Scientist: The target is 30S ribosomal protein S17 from Katanobacteria.

Target sequence: MEKKTIKGKVVSTKMKNTAVLEIAIERRHPVYGKRYTKYTRIKAENLIKAKLGDMVLAVETRPLSRSKRHLITKII

Starting nanobody, numbered sequentially: EVQLVESGGGLVQPGGSLRLSCAASGRSFDILVSGWYRQAPGKGRELVAGISYDGDNKGYADSVKGRFTISRDNAKNTLYLQMNSLRPEDTAVYYCAFGALVRGGSSWGFEKYWGQGTLVTVSS

Structure prediction before any mutation:
Amino acid sequence: MEKKTIKGKVVSTKMKNTAVLEIAIERRHPVYGKRYTKYTRIKAENLIKAKLGDMVLAVETRPLSRSKRHLITKII
Amino acid sequence: EVQLVESGGGLVQPGGSLRLSCAASGRSFDILVSGWYRQAPGKGRELVAGISYDGDNKGYADSVKGRFTISRDNAKNTLYLQMNSLRPEDTAVYYCAFGALVRGGSSWGFEKYWGQGTLVTVSS
């Protein structure tokens, strides 16, 4: 059974029990077809104490707080 | 559903040791990450230690590094916390938590599950 995971970079660990992850989303321009990368940030529960700069795997969960909907599962 | 049962808490003198256990049971789940939190009176719940499913990634709060060791037995779905050199400030209710994929029927999703808590008191 494949698990849905996302890959992100830890860009902040200042919040209690929480890391901010930067994730890359590949998009294709609807008219010209050129691929480009959009970066977005998410908050994730940092159970394993990943550090600033780490690349991590995370999974989407039911909301853990108003703005936290992901859980870090592994440091790459 | 996943059920978590903690054990191993109690009263211990400063400098003593305790080993906490948390057994997970239930139907059709995969554990992805797990850990221990604690809550002292009048304070919020703080992360103490966490471990990835494969055991390769472990993290500890600064206040417990070098004194506490997290481990797991995947065959028994059991999480452990070995607590050495205990101090009065370690007094708290300790909770285990699991991030798990639970499958059932026509839907499934990732959830974070909590135990009931086990009290650790470090006092003369």

All structures and binding effects here are model predictions, not measurements.

What does N57->F do in the binder's CDR2?

Colleague: Predicted affinity is far lower. N57 rests against target I75 and hydrogen-bonds to its backbone. A phenylalanine side chain cannot make that bond, which may be why the variant has no reliable pose.

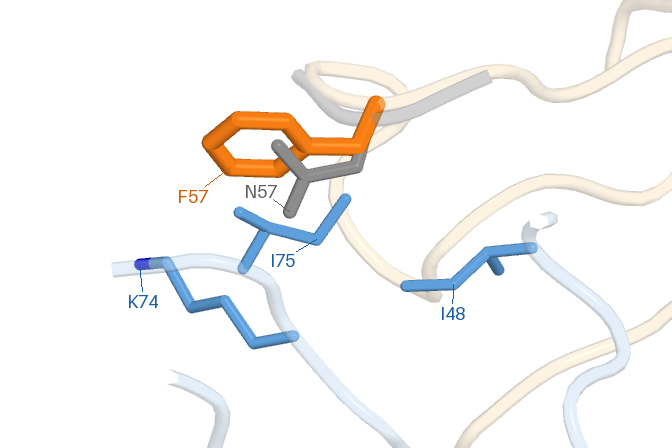
N57->F near target I48, K74 and I75, with the old side chain gray, the new one orange and target residues blue. Only one of the repeated predictions is pictured each time, with dashes for its possible hydrogen bonds; the description keeps to bonds found in a majority of the models.

Scientist: What about G50->Y/W108->K, in CDR2 and CDR3?

Colleague: Computed binding goes down sharply. G50 only grazes target L47 and I48, and W108 has no steady partner. The variant cannot be placed confidently; tyrosine may crowd the interface, but either replacement could be responsible.

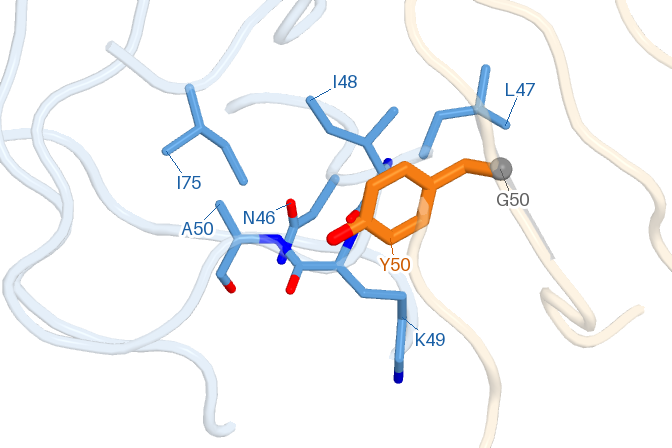
G50->Y laid onto the earlier design's pose, near target L47, I48 and K49.

Scientist: And N57->F/G59->Y, both in CDR2?

Colleague: That is a much poorer predicted binder, again without a dependable pose. It removes the amide that bonds to target I75 and adds a ring where glycine skims target I48 and K49. N57->F already does badly alone, so the tyrosine's share is unclear.

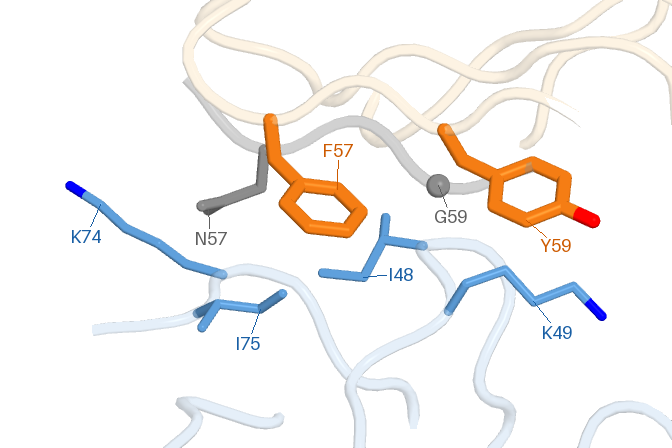
N57->F/G59->Y beside target I48, K49, K74 and I75.

Scientist: How does G50->W/D56->S fare in that loop?

Colleague: It is predicted to be very damaging. The charge behind D56's salt bridge to target K74 disappears, and a bulky ring replaces glycine beside target L47 and I48. Both could hurt, though no trustworthy pose shows how.

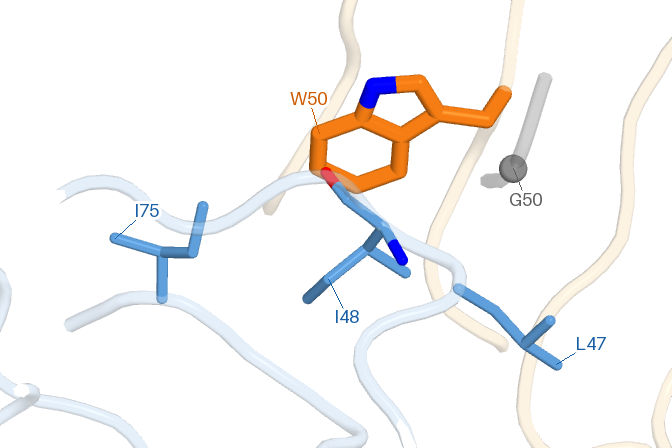
G50->W near target L47, I48 and I75.

Scientist: What happens with G99->H/F110->V in CDR3?

Colleague: Predicted affinity is higher, and this becomes the working design. H99 packs against target L71, which glycine hardly reaches, while V110 keeps phenylalanine's contact with target T61 but not V59. Binder L47 gains packing with target N17, and binder N57 with target I48. Meanwhile, binder L32 eases off target V59 and T73, and binder Y37 loses its hydrogen bond to target E45. Filling space beside L71 may outweigh those losses, but neither replacement is isolated.

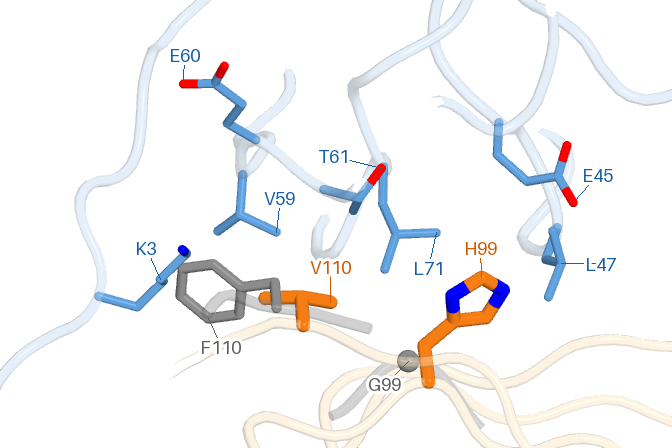
G99->H/F110->V among target E45, V59, T61 and L71.

Scientist: From there, what does S52->I/G59->Y do in CDR2?

Colleague: Computed binding goes far down. S52 lightly brushes target I48 and T73, as G59 does target L47, I48 and K49. No convincing pose remains, perhaps because this face of the loop lacks room for larger side chains.

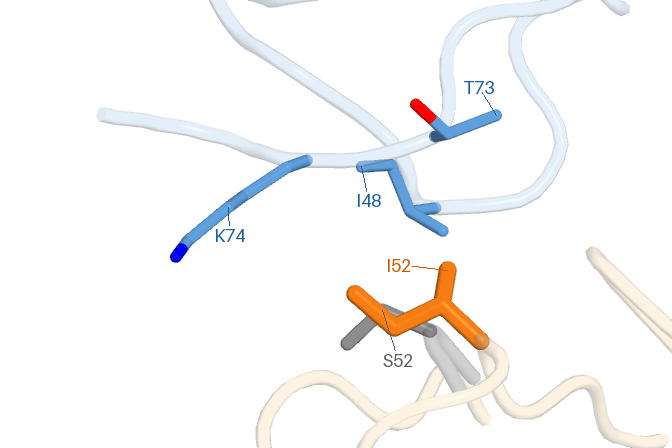
S52->I beside target I48, T73 and K74.

Scientist: Suppose the step is G59->Q/V110->R?

Colleague: It is predicted to be very harmful, and its pose is uncertain. Glutamine adds bulk near target I48. Arginine replaces the valine lying against target T61, bringing a positive charge that target K3 and R62 might repel.

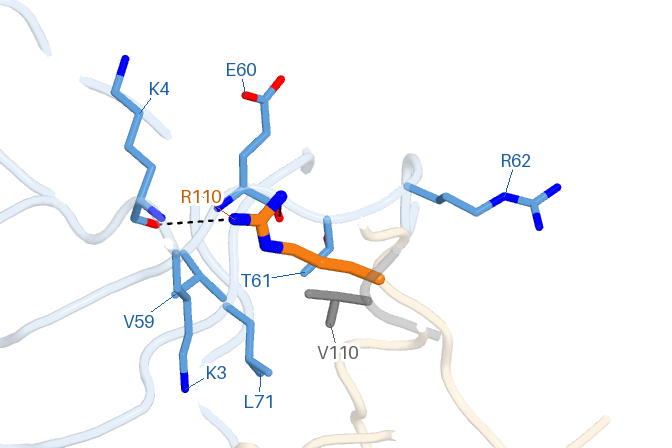
V110->R near target K3, V59, T61 and R62.

Scientist: How about the CDR2 neighbors, G50->I/I51->L?

Colleague: Predicted affinity is much lower. I50 packs against target L47 and I48, while L51 loses isoleucine's faint contact with I48. Binder Y53 and D54 gain packing around target K74, but binder V33 and L47 both lose target L47, and binder L47 also loses packing with target N17. The added bulk may shift the nanobody off its hydrophobic seat.

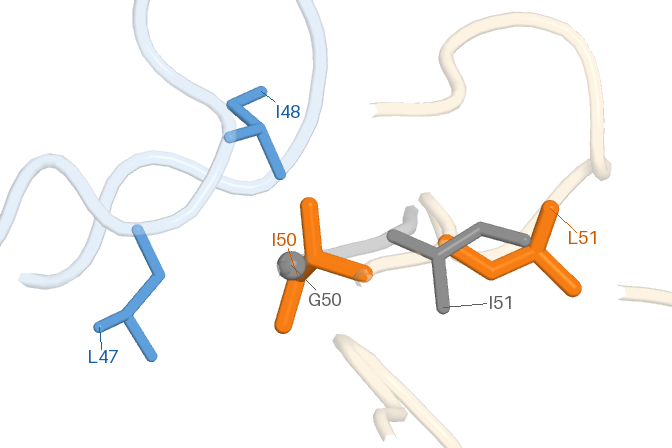
G50->I/I51->L beside target L47 and I48.

Scientist: And L32->I/G50->S, in CDR1 and CDR2?

Colleague: This is a far poorer predicted binder. I32 settles against target T73, and S50 contacts target L47 and hydrogen-bonds to its backbone. However, binder K112 loses its salt bridge to target E45, and binder L47 its packing with target N17. Those losses may cost more than the local gains repay.

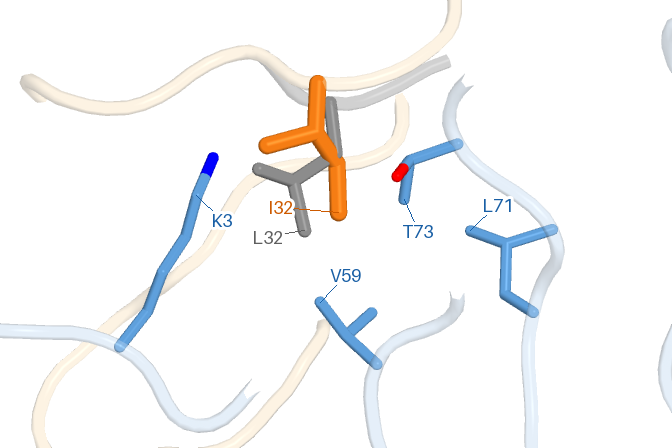
L32->I among target K3, V59, L71 and T73.

Scientist: What comes of W108->S/G109->E in CDR3?

Colleague: The pair is predicted to be helpful and joins the working design. Tryptophan's packing against target M1 gives way to serine's glancing contact with M1 and K3. E109 lies against target R62, where glycine has no steady contact. Binder V110 gains a backbone-to-backbone hydrogen bond with R62, and binder K112 packs against target L64. An acidic residue plausibly suits the arginine, although E109 forms no salt bridge and the credit cannot be divided.

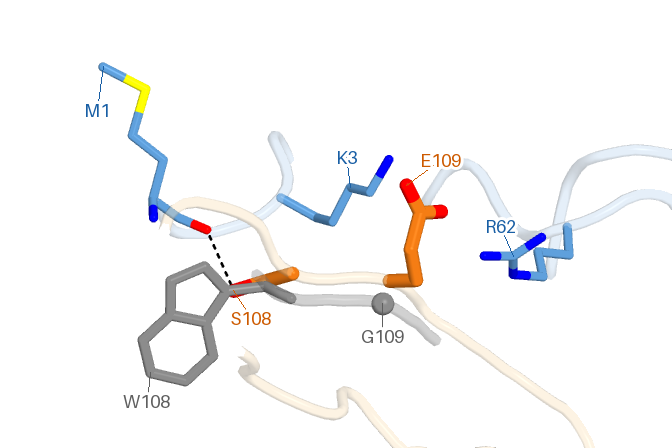
W108->S/G109->E near target M1, K3 and R62.

Scientist: What does L101->F do in the same loop?

Colleague: Computed binding is about unchanged, so the working design keeps leucine. The ring trades contact with target K3 for M1, and binder K112 loses target L64, apparently at little net cost.

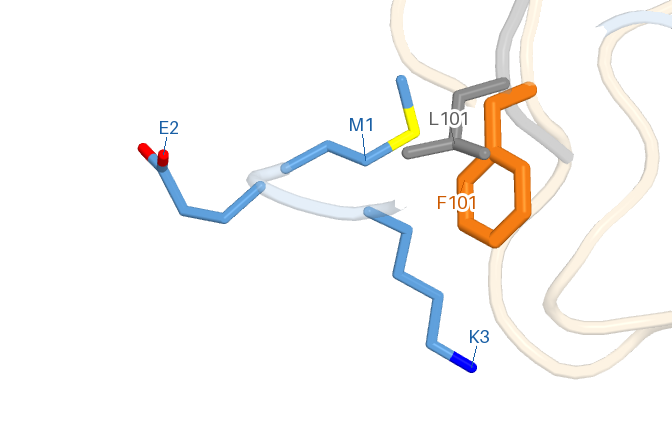
L101->F beside target M1, E2 and K3.

Scientist: And I31->P in CDR1?

Colleague: It is predicted to be advantageous and is carried forward. Neither residue makes steady contact with the target, so contacts do not explain the gain. Proline restricts the backbone and might favor a useful loop shape.

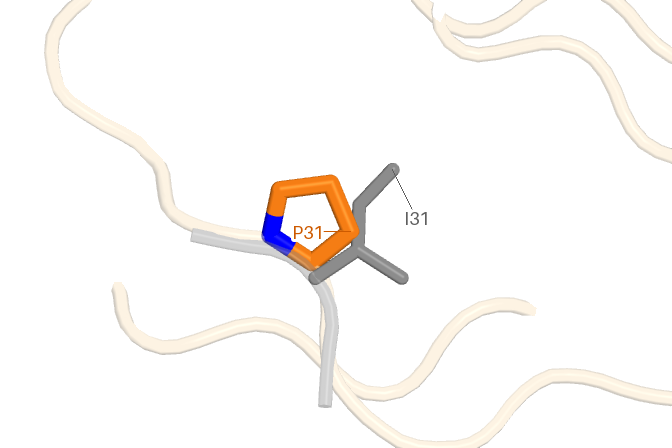
I31->P, with no target residue close enough to draw.

Scientist: How does L101->F/V110->F compare with that working design?

Colleague: Its predicted affinity is far lower. Position 101 loses target K3 and finds no stable partner. F110 reaches K3 while keeping valine's packing with target V59 and T61 and its backbone bond to target R62. These contacts hardly explain the drop. Since L101->F alone is tolerated in an earlier background, suspicion falls on the ring at 110, or on the combination.

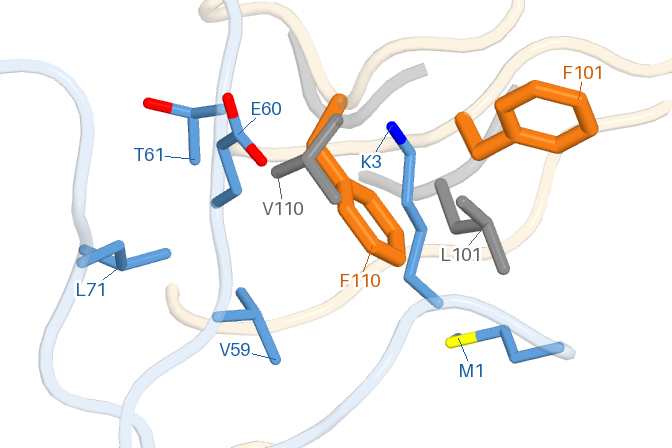
L101->F/V110->F near target M1, K3, V59 and T61.

Scientist: What about H99->A/V110->Y?

Colleague: Computed binding goes down steeply. In the working design, H99 hydrogen-bonds to target E45 and packs against target L64 and L71; alanine keeps only L71. Y110 retains valine's contacts. Binder Y37 regains its bond to E45, and binder L32 moves from target L71 to V59 and T73. Binder R45 loses its backbone bond to target K16, and binder L47 its packing with target N17. Both the missing histidine and the added ring may contribute.

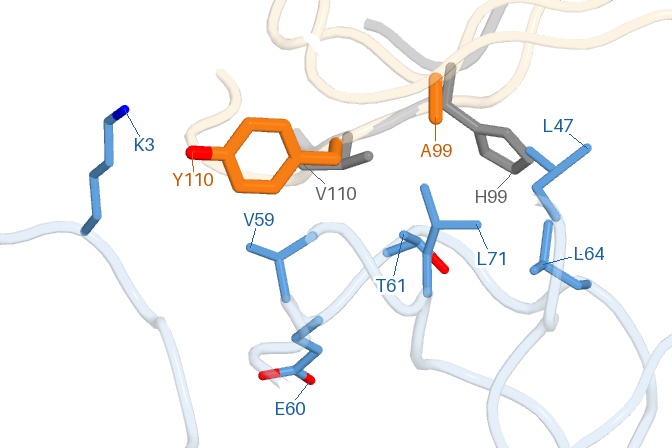
H99->A/V110->Y among target V59, T61, L64 and L71.

Scientist: What is the effect of E111->D in CDR3?

Colleague: It is predicted to be harmless but no better, so glutamate stays. Aspartate preserves the salt bridge to target R62 and also packs against it, suggesting that charge matters more than length here.

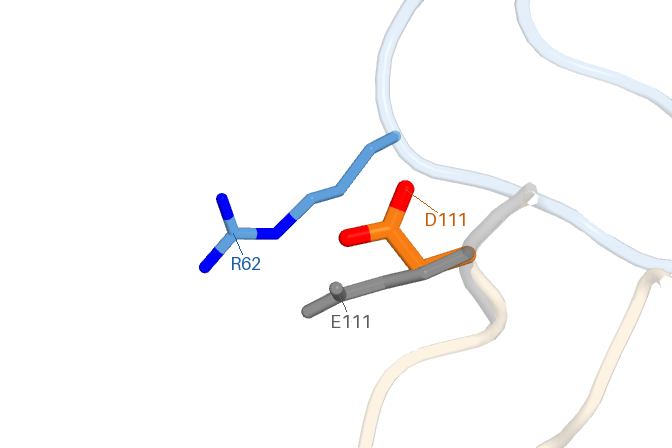
E111->D beside target R62.

Scientist: And S34->A/G59->Y, in CDR1 and CDR2?

Colleague: That makes a much poorer predicted binder. Alanine loses serine's slight contact with target L47, while Y59 packs against target I48 and K49, which glycine only skims. The contacts give no clear cause, though every step enlarging position 59 fares badly.

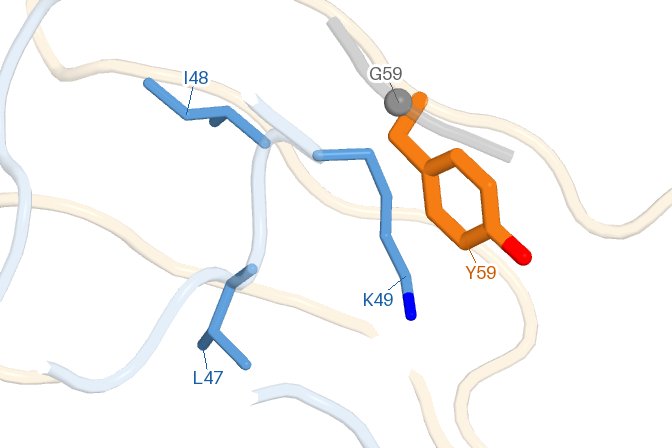
G59->Y near target L47, I48 and K49.

Scientist: Which design comes out best overall?

Colleague: The one carrying I31->P/G99->H/W108->S/G109->E/F110->V. Its predicted affinity is far higher than the starting nanobody's, and its interface is confidently modelled.

Final sequence: EVQLVESGGGLVQPGGSLRLSCAASGRSFDPLVSGWYRQAPGKGRELVAGISYDGDNKGYADSVKGRFTISRDNAKNTLYLQMNSLRPEDTAVYYCAFHALVRGGSSSEVEKYWGQGTLVTVSS

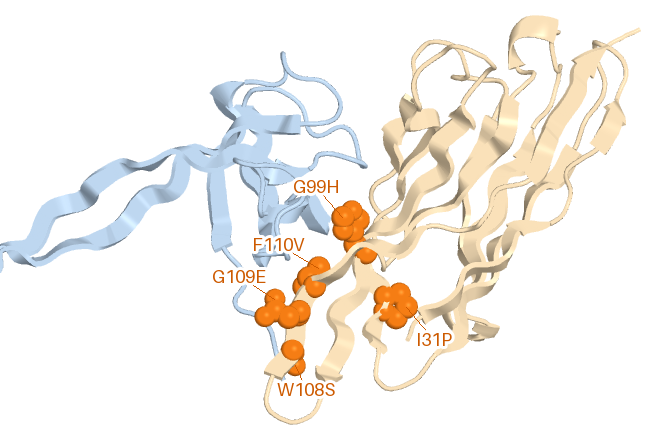
The whole final complex, with the target pale blue, the binder pale orange and side chains that differ from the start as orange spheres.

Scientist: So what does this target want from a binder?

Colleague: The predictions favor compact hydrophobic contacts flanked by matched charges. Binder L32 and V33 together cover target L47, L71 and T73, while framework R45 and L47 hold target K16 and N17. Acidic binder residues suit the target's basic ones: D54 and D56 pair with K74, and either acid at 111 with R62. Binder K112 pairs with target E45, and binder N57 offers an amide to the backbone of target I75.

In CDR3, they favor histidine at 99, which both packs and hydrogen-bonds, and valine at 110 against target V59 and T61, along with S108 and E109. Proline is favored at binder position 31, outside the contacts.

They disfavor phenylalanine at binder position 57, aromatics or arginine at 110, and enlarging the glycines at 50 and 59, although the evidence at 50, 59 and 110 comes entirely from paired replacements. An added contact is no guarantee of better predicted binding, especially when existing ones give way.